Interviewer: The target is a PaaI family thioesterase from Micrococcus.

Target sequence: RAPPPAVTAAVAPGARFAPKPELANPSGAVHGGAMTLRAVVAAQAAMPDRELYDVQAVRVVFTRPGHGEMVALTRVRHAGRSLRLVDVDLVPVGEDGAPIAEKPMVQVQVTFRAAR

Starting nanobody, numbered sequentially: QVQLVESGGGVVQTGDSLMLSCTVSGHMFSKKTIGWFRQTPRKQREFVAAINAGGDSTIYGNSVKGRFTVSRDNAKNMVYLRMNSLKPEDTAVYFCAVSPLANYVSPKPKHYDYWGQGTQVTVSS

Predicted complex (target, then binder):
């Protein structure tokens, strides 16, 4: 007999991104700028006091073309008073809707600096 | 240098409740997903529950859904597993584990990079 369905991984609903057609080229691949912007937004959302910090730098690596629904997975590397470092991977979803964390399409590192 | 220490295990009767605690060292606790797993000698490690950094996303293993509740207190660097309506089948060593990810709750052990030593829970008939 088939085993019961496996438990599905989850993210908060705001971490999902479904591209609008105008954000993609004719082959369906989402433009890098749109993916980068969404990753920065996800990085900001990982910081409850984000209004006290400015984006100082963004480093982006494009590893796969972005198609369809994607999910922002967030890793806070450092959270000091003057400096915050947040990594975001944009990943595809599998057939069960769960993020495929091992196959990033875009990897973004965001550096935040205290506003004053 | 993350250390996790589970506590609260023991011997209880069928139908009892028990609360496990996991203390997680490090100033980044509030930014990381925490999971609970359990292991018996005869079975593969089983996913129990996980909770994201913010506490607003949780998932549960099918065998514990409705009976167990995971919660966290970020001010105390603690995660809790409240276990109600315990059954002999819940007898296991329970482990807490930490993921580097803030917003992704996963049932897969490979997504967790640091693990506690475990605490024994034994449920008698």
């Amino acid at each position: 007999r088939a085993p019961p369905p496996a438990v599905t991984a989850a993210v908060a609903p705001g971490a999902r991104f479904a591209p609008k057609p105008e954000l993609a080229n004719p082959s369906g691949a989402v433009h890098g700028g749109a993916m980068t912007l969404r990753a920065v937004v996800a990085a900001q959302a990982a910081m409850p006091d984000r209004e006290l910090y400015d984006v100082q730098a963004v480093r982006v690596v494009f590893t796969r073309p972005g198609h369809g629904e994607m999910v922002a997975l967030t890793r806070v590397r450092h959270a000091g008073r003057s400096l915050r470092l947040v990594d975001v991977d944009l990943v595809p979803v599998g057939e069960d809707g769960a993020p495929i964390a091992e196959k990033p399409m875009v990897q973004v590192q965001v550096t935040f600096r205290a506003a004053r | 240098q993350v250390q996790l220490v589970e506590s609260g295990g023991g011997v209880v009767q069928t139908g009892d409740s028990l609360m496990l605690s996991c203390t997680v060292s490090g100033h980044m606790f509030s930014k990381k997903t925490i999971g609970w797993f359990r292991q018996t000698p005869r079975k593969q490690r089983e996913f129990v529950a996980a909770i994201n950094a913010g506490g607003d996303s949780t998932i549960y293993g099918n065998s514990v859904k409705g009976r167990f509740t995971v919660s966290r207190d970020n001010a105390k660097n603690m995660v809790y597993l409240r276990m109600n309506s315990l059954k002999p089948e819940d007898t296991a060593v329970y482990f807490c584990a930490v993921s580097p990810l803030a917003n992704y709750v996963s049932p897969k052990p490979k997504h967790y990079d640091y693990w506690g030593q475990g605490t024994q829970v034994t449920v008698s008939s």

Designer: Every structure and effect on binding here is a computational prediction, not a measurement.

Interviewer: In the binder's CDR3, Ala102 makes a backbone hydrogen bond with target Thr74. Does binding survive Ala102Val intact?

Designer: No, it is predicted to weaken sharply. Valine keeps that bond and packs against target Ala46 and Thr74, but contacts with His78 and Glu102 disappear elsewhere. Branching so near the backbone may shift the loop.

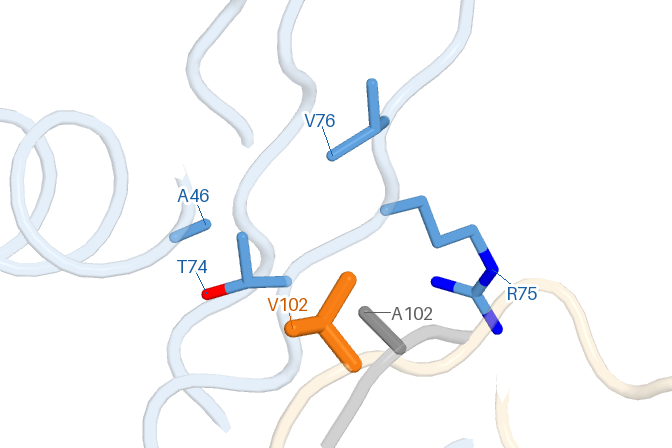
Ala102Val beside target Ala46 and Thr74, with the old side chain gray, the new orange and target residues blue. Here and below, any dashes link polar atoms that lie close in one sampled model; some don't hold up in repeat predictions, and the text doesn't count them.

Interviewer: Neighboring Asn103 hydrogen-bonds to the backbone of target Ala72 and Thr74. Would binding suffer with Asn103Ser?

Designer: Yes, badly, in the prediction. No reliable pose emerges. Serine is probably too short to replace the amide's bonds to that strand.

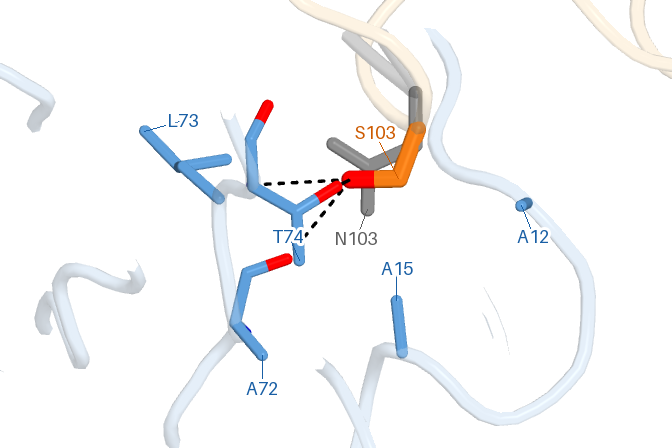
Asn103Ser near target Ala72 and Thr74.

Interviewer: CDR3's Pro100 rests against target Arg75. Which way would Pro100Arg move binding?

Designer: Most likely far downward. The complex cannot be modelled convincingly. The substitution may loosen the loop while setting two positive charges together.

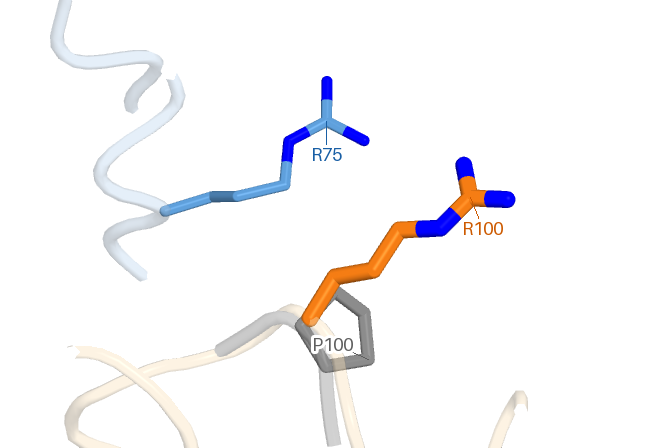
Pro100Arg beside target Arg75.

Interviewer: Pro107, also in CDR3, touches target Val7 and Ala9. Does Pro107Gly improve affinity?

Designer: No, predicted affinity drops. Glycine gains a backbone bond with target Thr8, but the ring's packing goes, and framework Phe47 loses target Val7. Proline's shape and stiffness probably matter more than that bond.

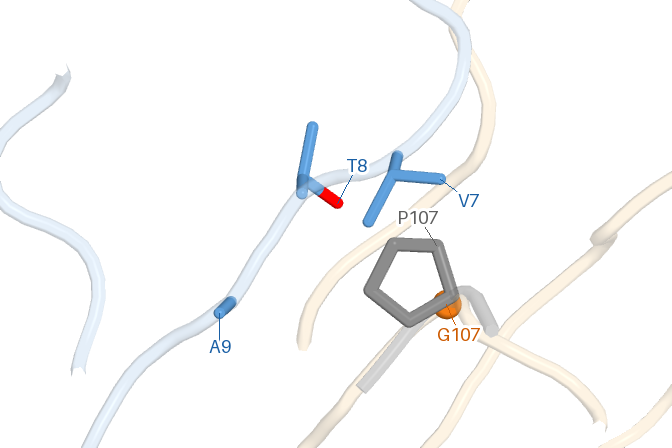
Pro107Gly near target Val7, Thr8 and Ala9.

Interviewer: CDR3's Tyr104 lies among target Ala9, Val11, Leu73, Pro99 and Ala101. Is Tyr104Leu likely to be harmful?

Designer: Yes, likely very harmful, and no pose is trustworthy. Leucine presumably cannot span this nonpolar patch as an aromatic ring does.

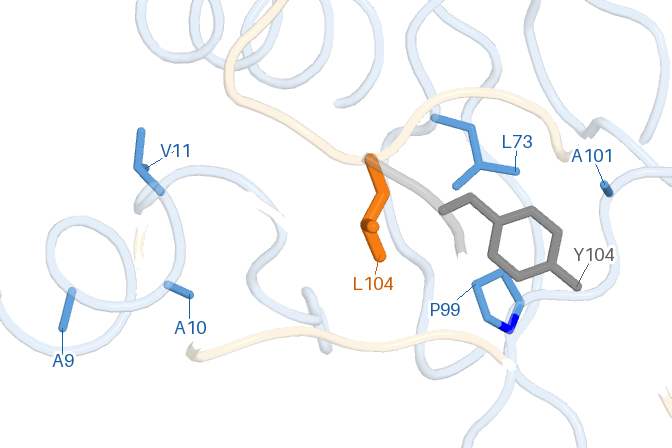
Tyr104Leu among target Ala9, Val11, Leu73, Pro99 and Ala101.

Interviewer: CDR1's Met28 contacts target Val76, His78 and Ala79, while CDR2's Ser57 grazes Ala10 and Val11. Is the variant with Met28Leu and Ser57Thr a stronger binder?

Designer: Yes, it is predicted to be stronger and becomes the current lead. Leucine retains only target Val76, while threonine settles against Ala10. The added methyl may suit that nonpolar spot, but neither substitution can be credited alone.

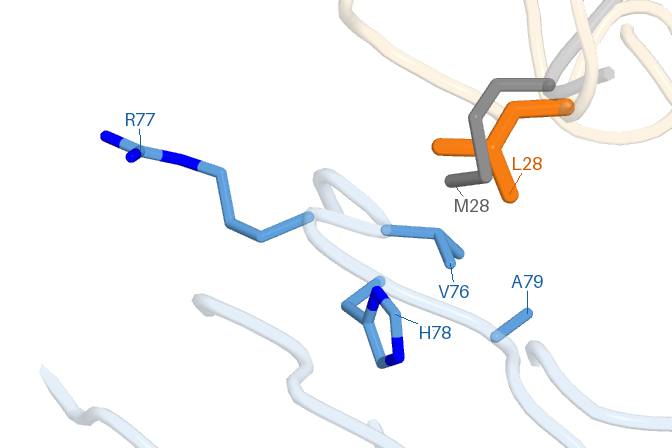
Met28Leu near target Val76, His78 and Ala79.

Interviewer: Leu28 now leans on target Val76, and CDR3's Ser106 skims Ala9. Does binding survive Leu28Tyr with Ser106Phe?

Designer: No, modelled binding weakens greatly. Tyrosine leaves target Val76 for Ala79 and a hydrogen bond to His78, and phenylalanine adds little. Binder Lys110 loses its salt bridge with target Glu102, so either ring may disturb the fit.

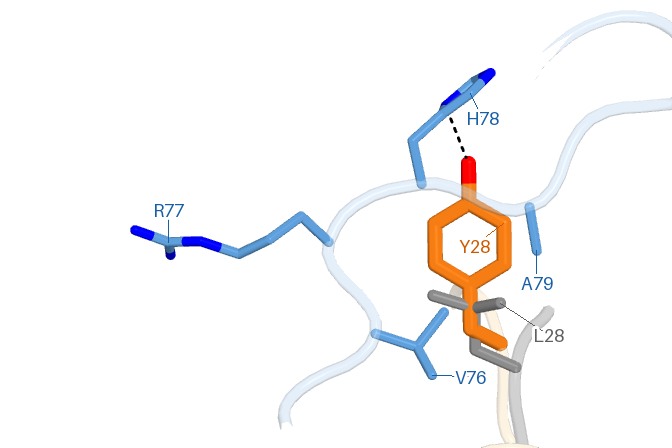
Leu28Tyr near target Val76, His78 and Ala79.

Interviewer: CDR3's Val105 packs against target Ala10 and bonds to it, backbone to backbone. Would binding suffer with Val105Ile plus Leu28Gly, at the Val76 contact?

Designer: Yes, heavily, by prediction, with no dependable pose. Removing leucine's packing could be responsible, as could crowding by isoleucine.

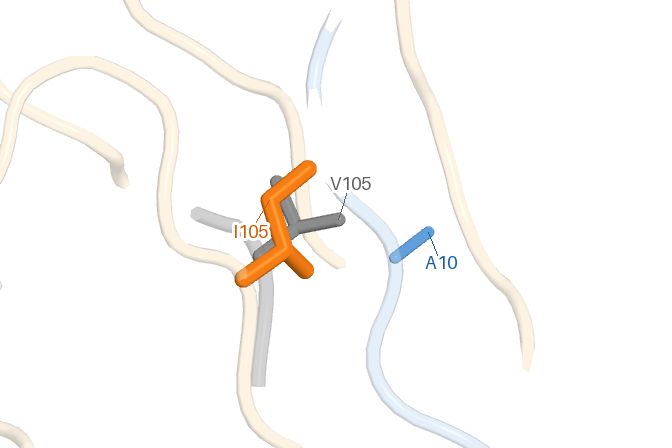
Val105Ile beside target Ala10, laid onto the earlier design's pose.

Interviewer: Where would binding go if Leu28Pro alone altered that contact with target Val76?

Designer: Steeply downward, most likely. Proline only brushes target Val76 and Ala79, and binder Leu101 loses target Leu73. Its ring may lack the reach or bend CDR1 unfavorably.

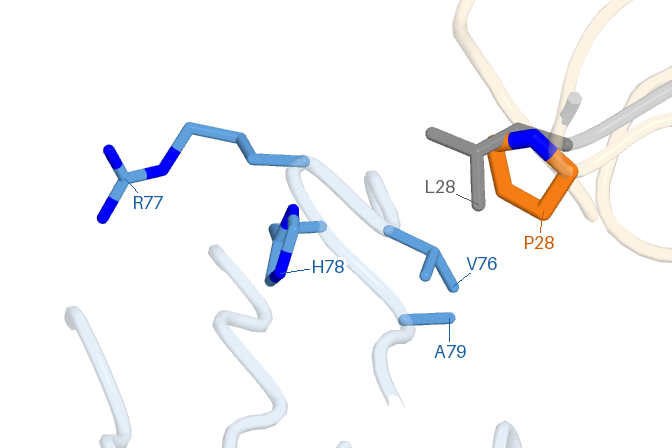
Leu28Pro near target Val76 and Ala79.

Interviewer: Binder Thr57 sits against target Ala10. Does Thr57Ala improve affinity?

Designer: No, predicted affinity is steady, and threonine stays. Alanine just grazes target Val11 and Ala12, suggesting that threonine's packing is dispensable.

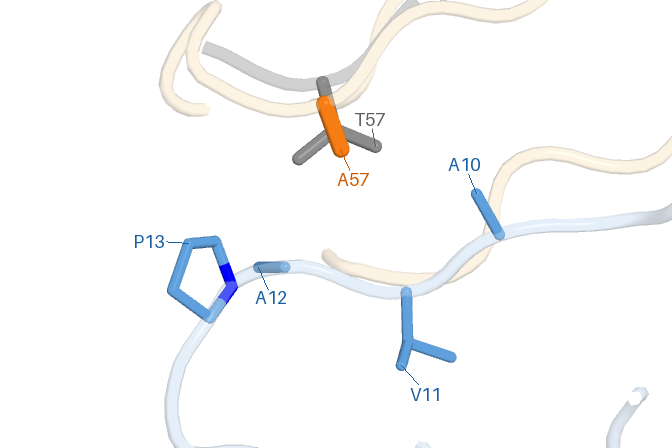
Thr57Ala near target Ala10, Val11 and Ala12.

Interviewer: Binder Leu28 touches target Val76, and Pro100 touches Arg75. Is Leu28Gln with Pro100Val likely to hurt?

Designer: Yes, a large loss is expected. Glutamine shifts to target His78 and Ala79. Valine keeps Arg75, but other CDR3 contacts with target Leu73, Ala101 and Glu102 go. Polarity at 28 or lost rigidity at 100 could explain it.

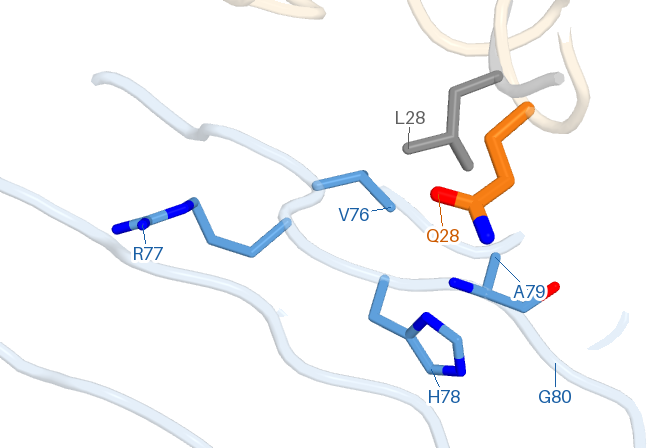
Leu28Gln near target Val76, His78 and Ala79.

Interviewer: CDR2's Asn52 has only marginal contact with target Ala12, as Ser106 does with Ala9. Does Asn52Gly with Ser106Met bind more strongly than the current lead?

Designer: No, it is predicted to be much weaker, with no credible pose. Such slight contacts do not explain that, though either residue might support loop shape.

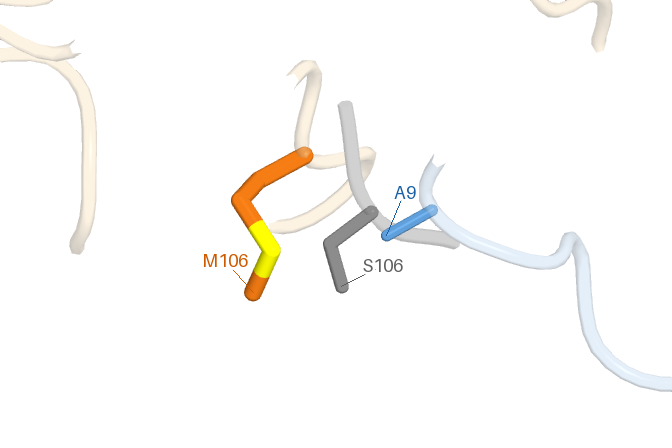
Ser106Met beside target Ala9.

Interviewer: CDR3's Leu101 lies against target Leu73 and Arg75. Does binding survive Leu101Trp?

Designer: Yes, predicted binding improves, making this the current lead. Tryptophan keeps both contacts and adds target Thr74 and Asp89. Its broad ring probably covers the strand surface better, outweighing lost contacts with target Ala10 and Ala12.

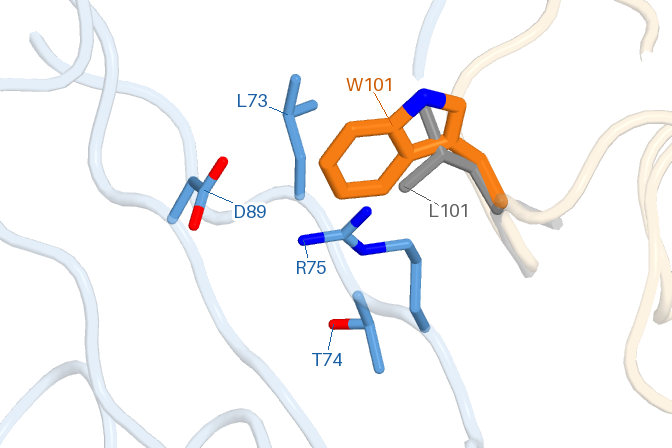
Leu101Trp against target Leu73, Thr74, Arg75 and Asp89.

Interviewer: Binder Ala102 and Val105 make backbone bonds with target Thr74 and Ala10. Would binding suffer with Ala102Arg and Val105Pro?

Designer: No, it should hold steady in the model, so neither is kept. Both bonds persist, and arginine reaches target Ala46 and adds a hydrogen bond to Thr74. Valine's earlier problem at 102 may therefore be branching rather than size, although the surrounding sequence differs.

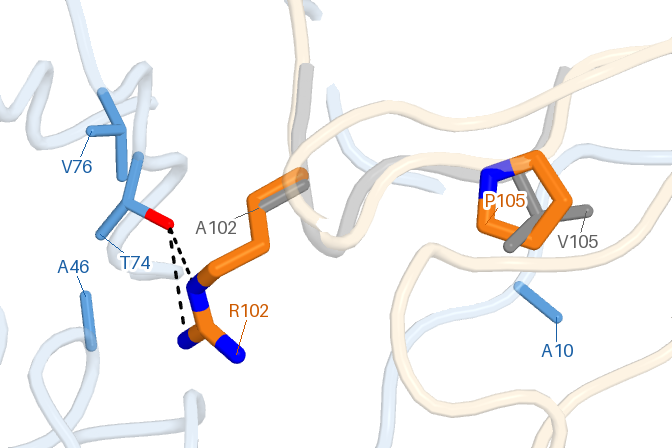
Ala102Arg and Val105Pro near target Ala10, Ala46 and Thr74.

Interviewer: In the current lead, Leu28 touches target Val76 and Ala79. Which way would Leu28Met move binding?

Designer: Probably nowhere, so leucine stays. Methionine keeps both contacts and regains target His78. Either flexible, nonpolar side chain seems adequate.

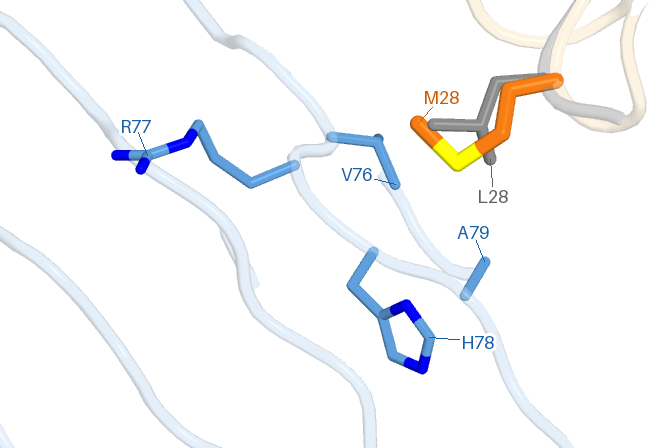
Leu28Met near target Val76, His78 and Ala79.

Interviewer: Thr57 now contacts target Ala10 and Val11, and Val105 bonds to Ala10's backbone. Does Thr57Val with Val105Thr improve affinity?

Designer: No, computed affinity is level, and the current lead stands. Valine touches target Ala10 and Ala12, and threonine adds a hydrogen bond to Ala10, while binder Trp101 loses target Thr74 and Asp89. These shape-preserving swaps may simply trade contacts.

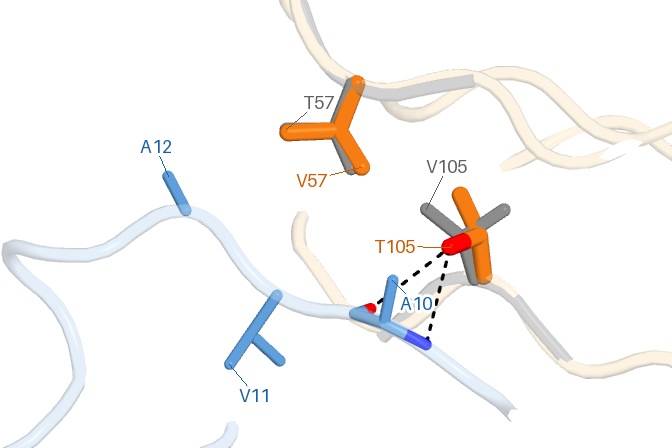
Thr57Val and Val105Thr near target Ala10, Val11 and Ala12.

Interviewer: CDR1's Lys31 packs against target Val76 and hydrogen-bonds to Ala46's backbone. Is Lys31Arg likely to be harmful?

Designer: No, likely neutral, and lysine remains. Arginine keeps target Val76 and adds Pro48, but loses the bond and approaches positively charged Arg84. Those effects may cancel.

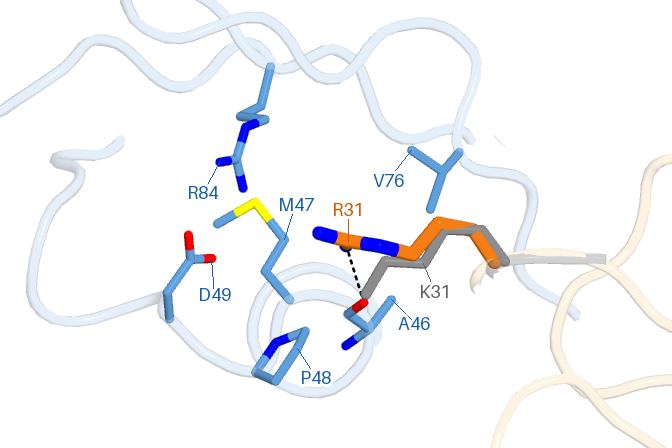
Lys31Arg near target Ala46, Pro48, Val76 and Arg84.

Interviewer: Binder Thr57 touches target Ala10 and Val11, and Tyr104 covers Ala9, Leu73, Pro99 and Ala101. Is Thr57Trp with Tyr104Val stronger than the current lead?

Designer: No, it is predicted to be weaker. The new tryptophan makes little contact, and valine reaches target Val11, Leu73 and Pro99. Binder Trp101 slides from target Thr74, Arg75 and Asp89 toward Pro99 and Ala101, perhaps into space tyrosine vacates, though the substitutions cannot be separated.

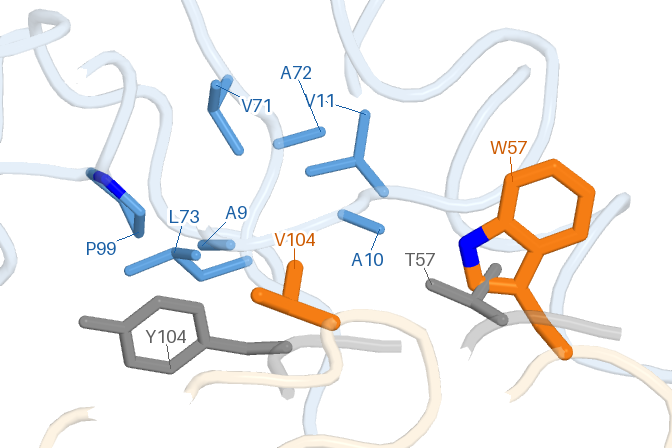
Tyr104Val and Thr57Trp near target Ala10, Val11, Leu73 and Pro99.

Interviewer: Which design comes out best overall?

Designer: The one carrying Met28Leu, Ser57Thr and Leu101Trp. Its predicted binding is far better than the start's, with moderate confidence in the interface.

Final sequence: QVQLVESGGGVVQTGDSLMLSCTVSGHLFSKKTIGWFRQTPRKQREFVAAINAGGDTTIYGNSVKGRFTVSRDNAKNMVYLRMNSLKPEDTAVYFCAVSPWANYVSPKPKHYDYWGQGTQVTVSS

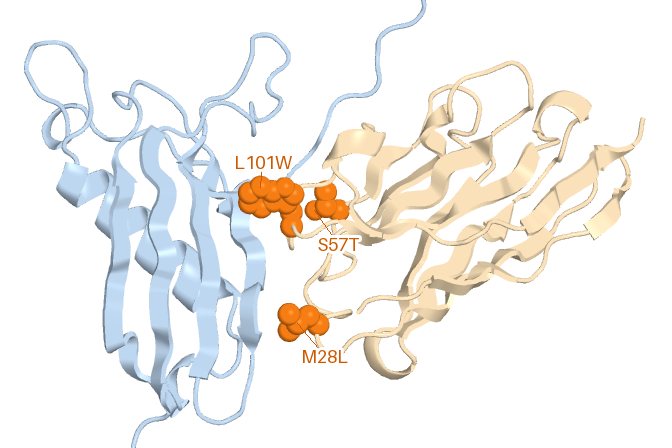
The final complex, with the target pale blue, the binder pale orange and side chains differing from the start as orange spheres.

Interviewer: What does this target want from a binder?

Designer: The predictions favor a CDR3 that grips both the target's Ala72 to Arg75 strand and its Val7 to Val11 loop. In the binder, that means tryptophan at 101 across the strand, asparagine at 103 bonding to its backbone, tyrosine at 104 on the nonpolar patch, and prolines at 100 and 107. Backbone bonds from 102 and 105, and Lys110's salt bridge to target Glu102, complete the grip.

Outside CDR3, they favor leucine or methionine at 28 against target Val76. Binder position 31 accepts lysine or arginine, and 57 and 105 tolerate several small residues. They disfavor valine at 102, proline at 28, smaller side chains at 103 or 104, and replacing either CDR3 proline. Changes at 52 and 106 also warrant caution, though these appear only in pairs.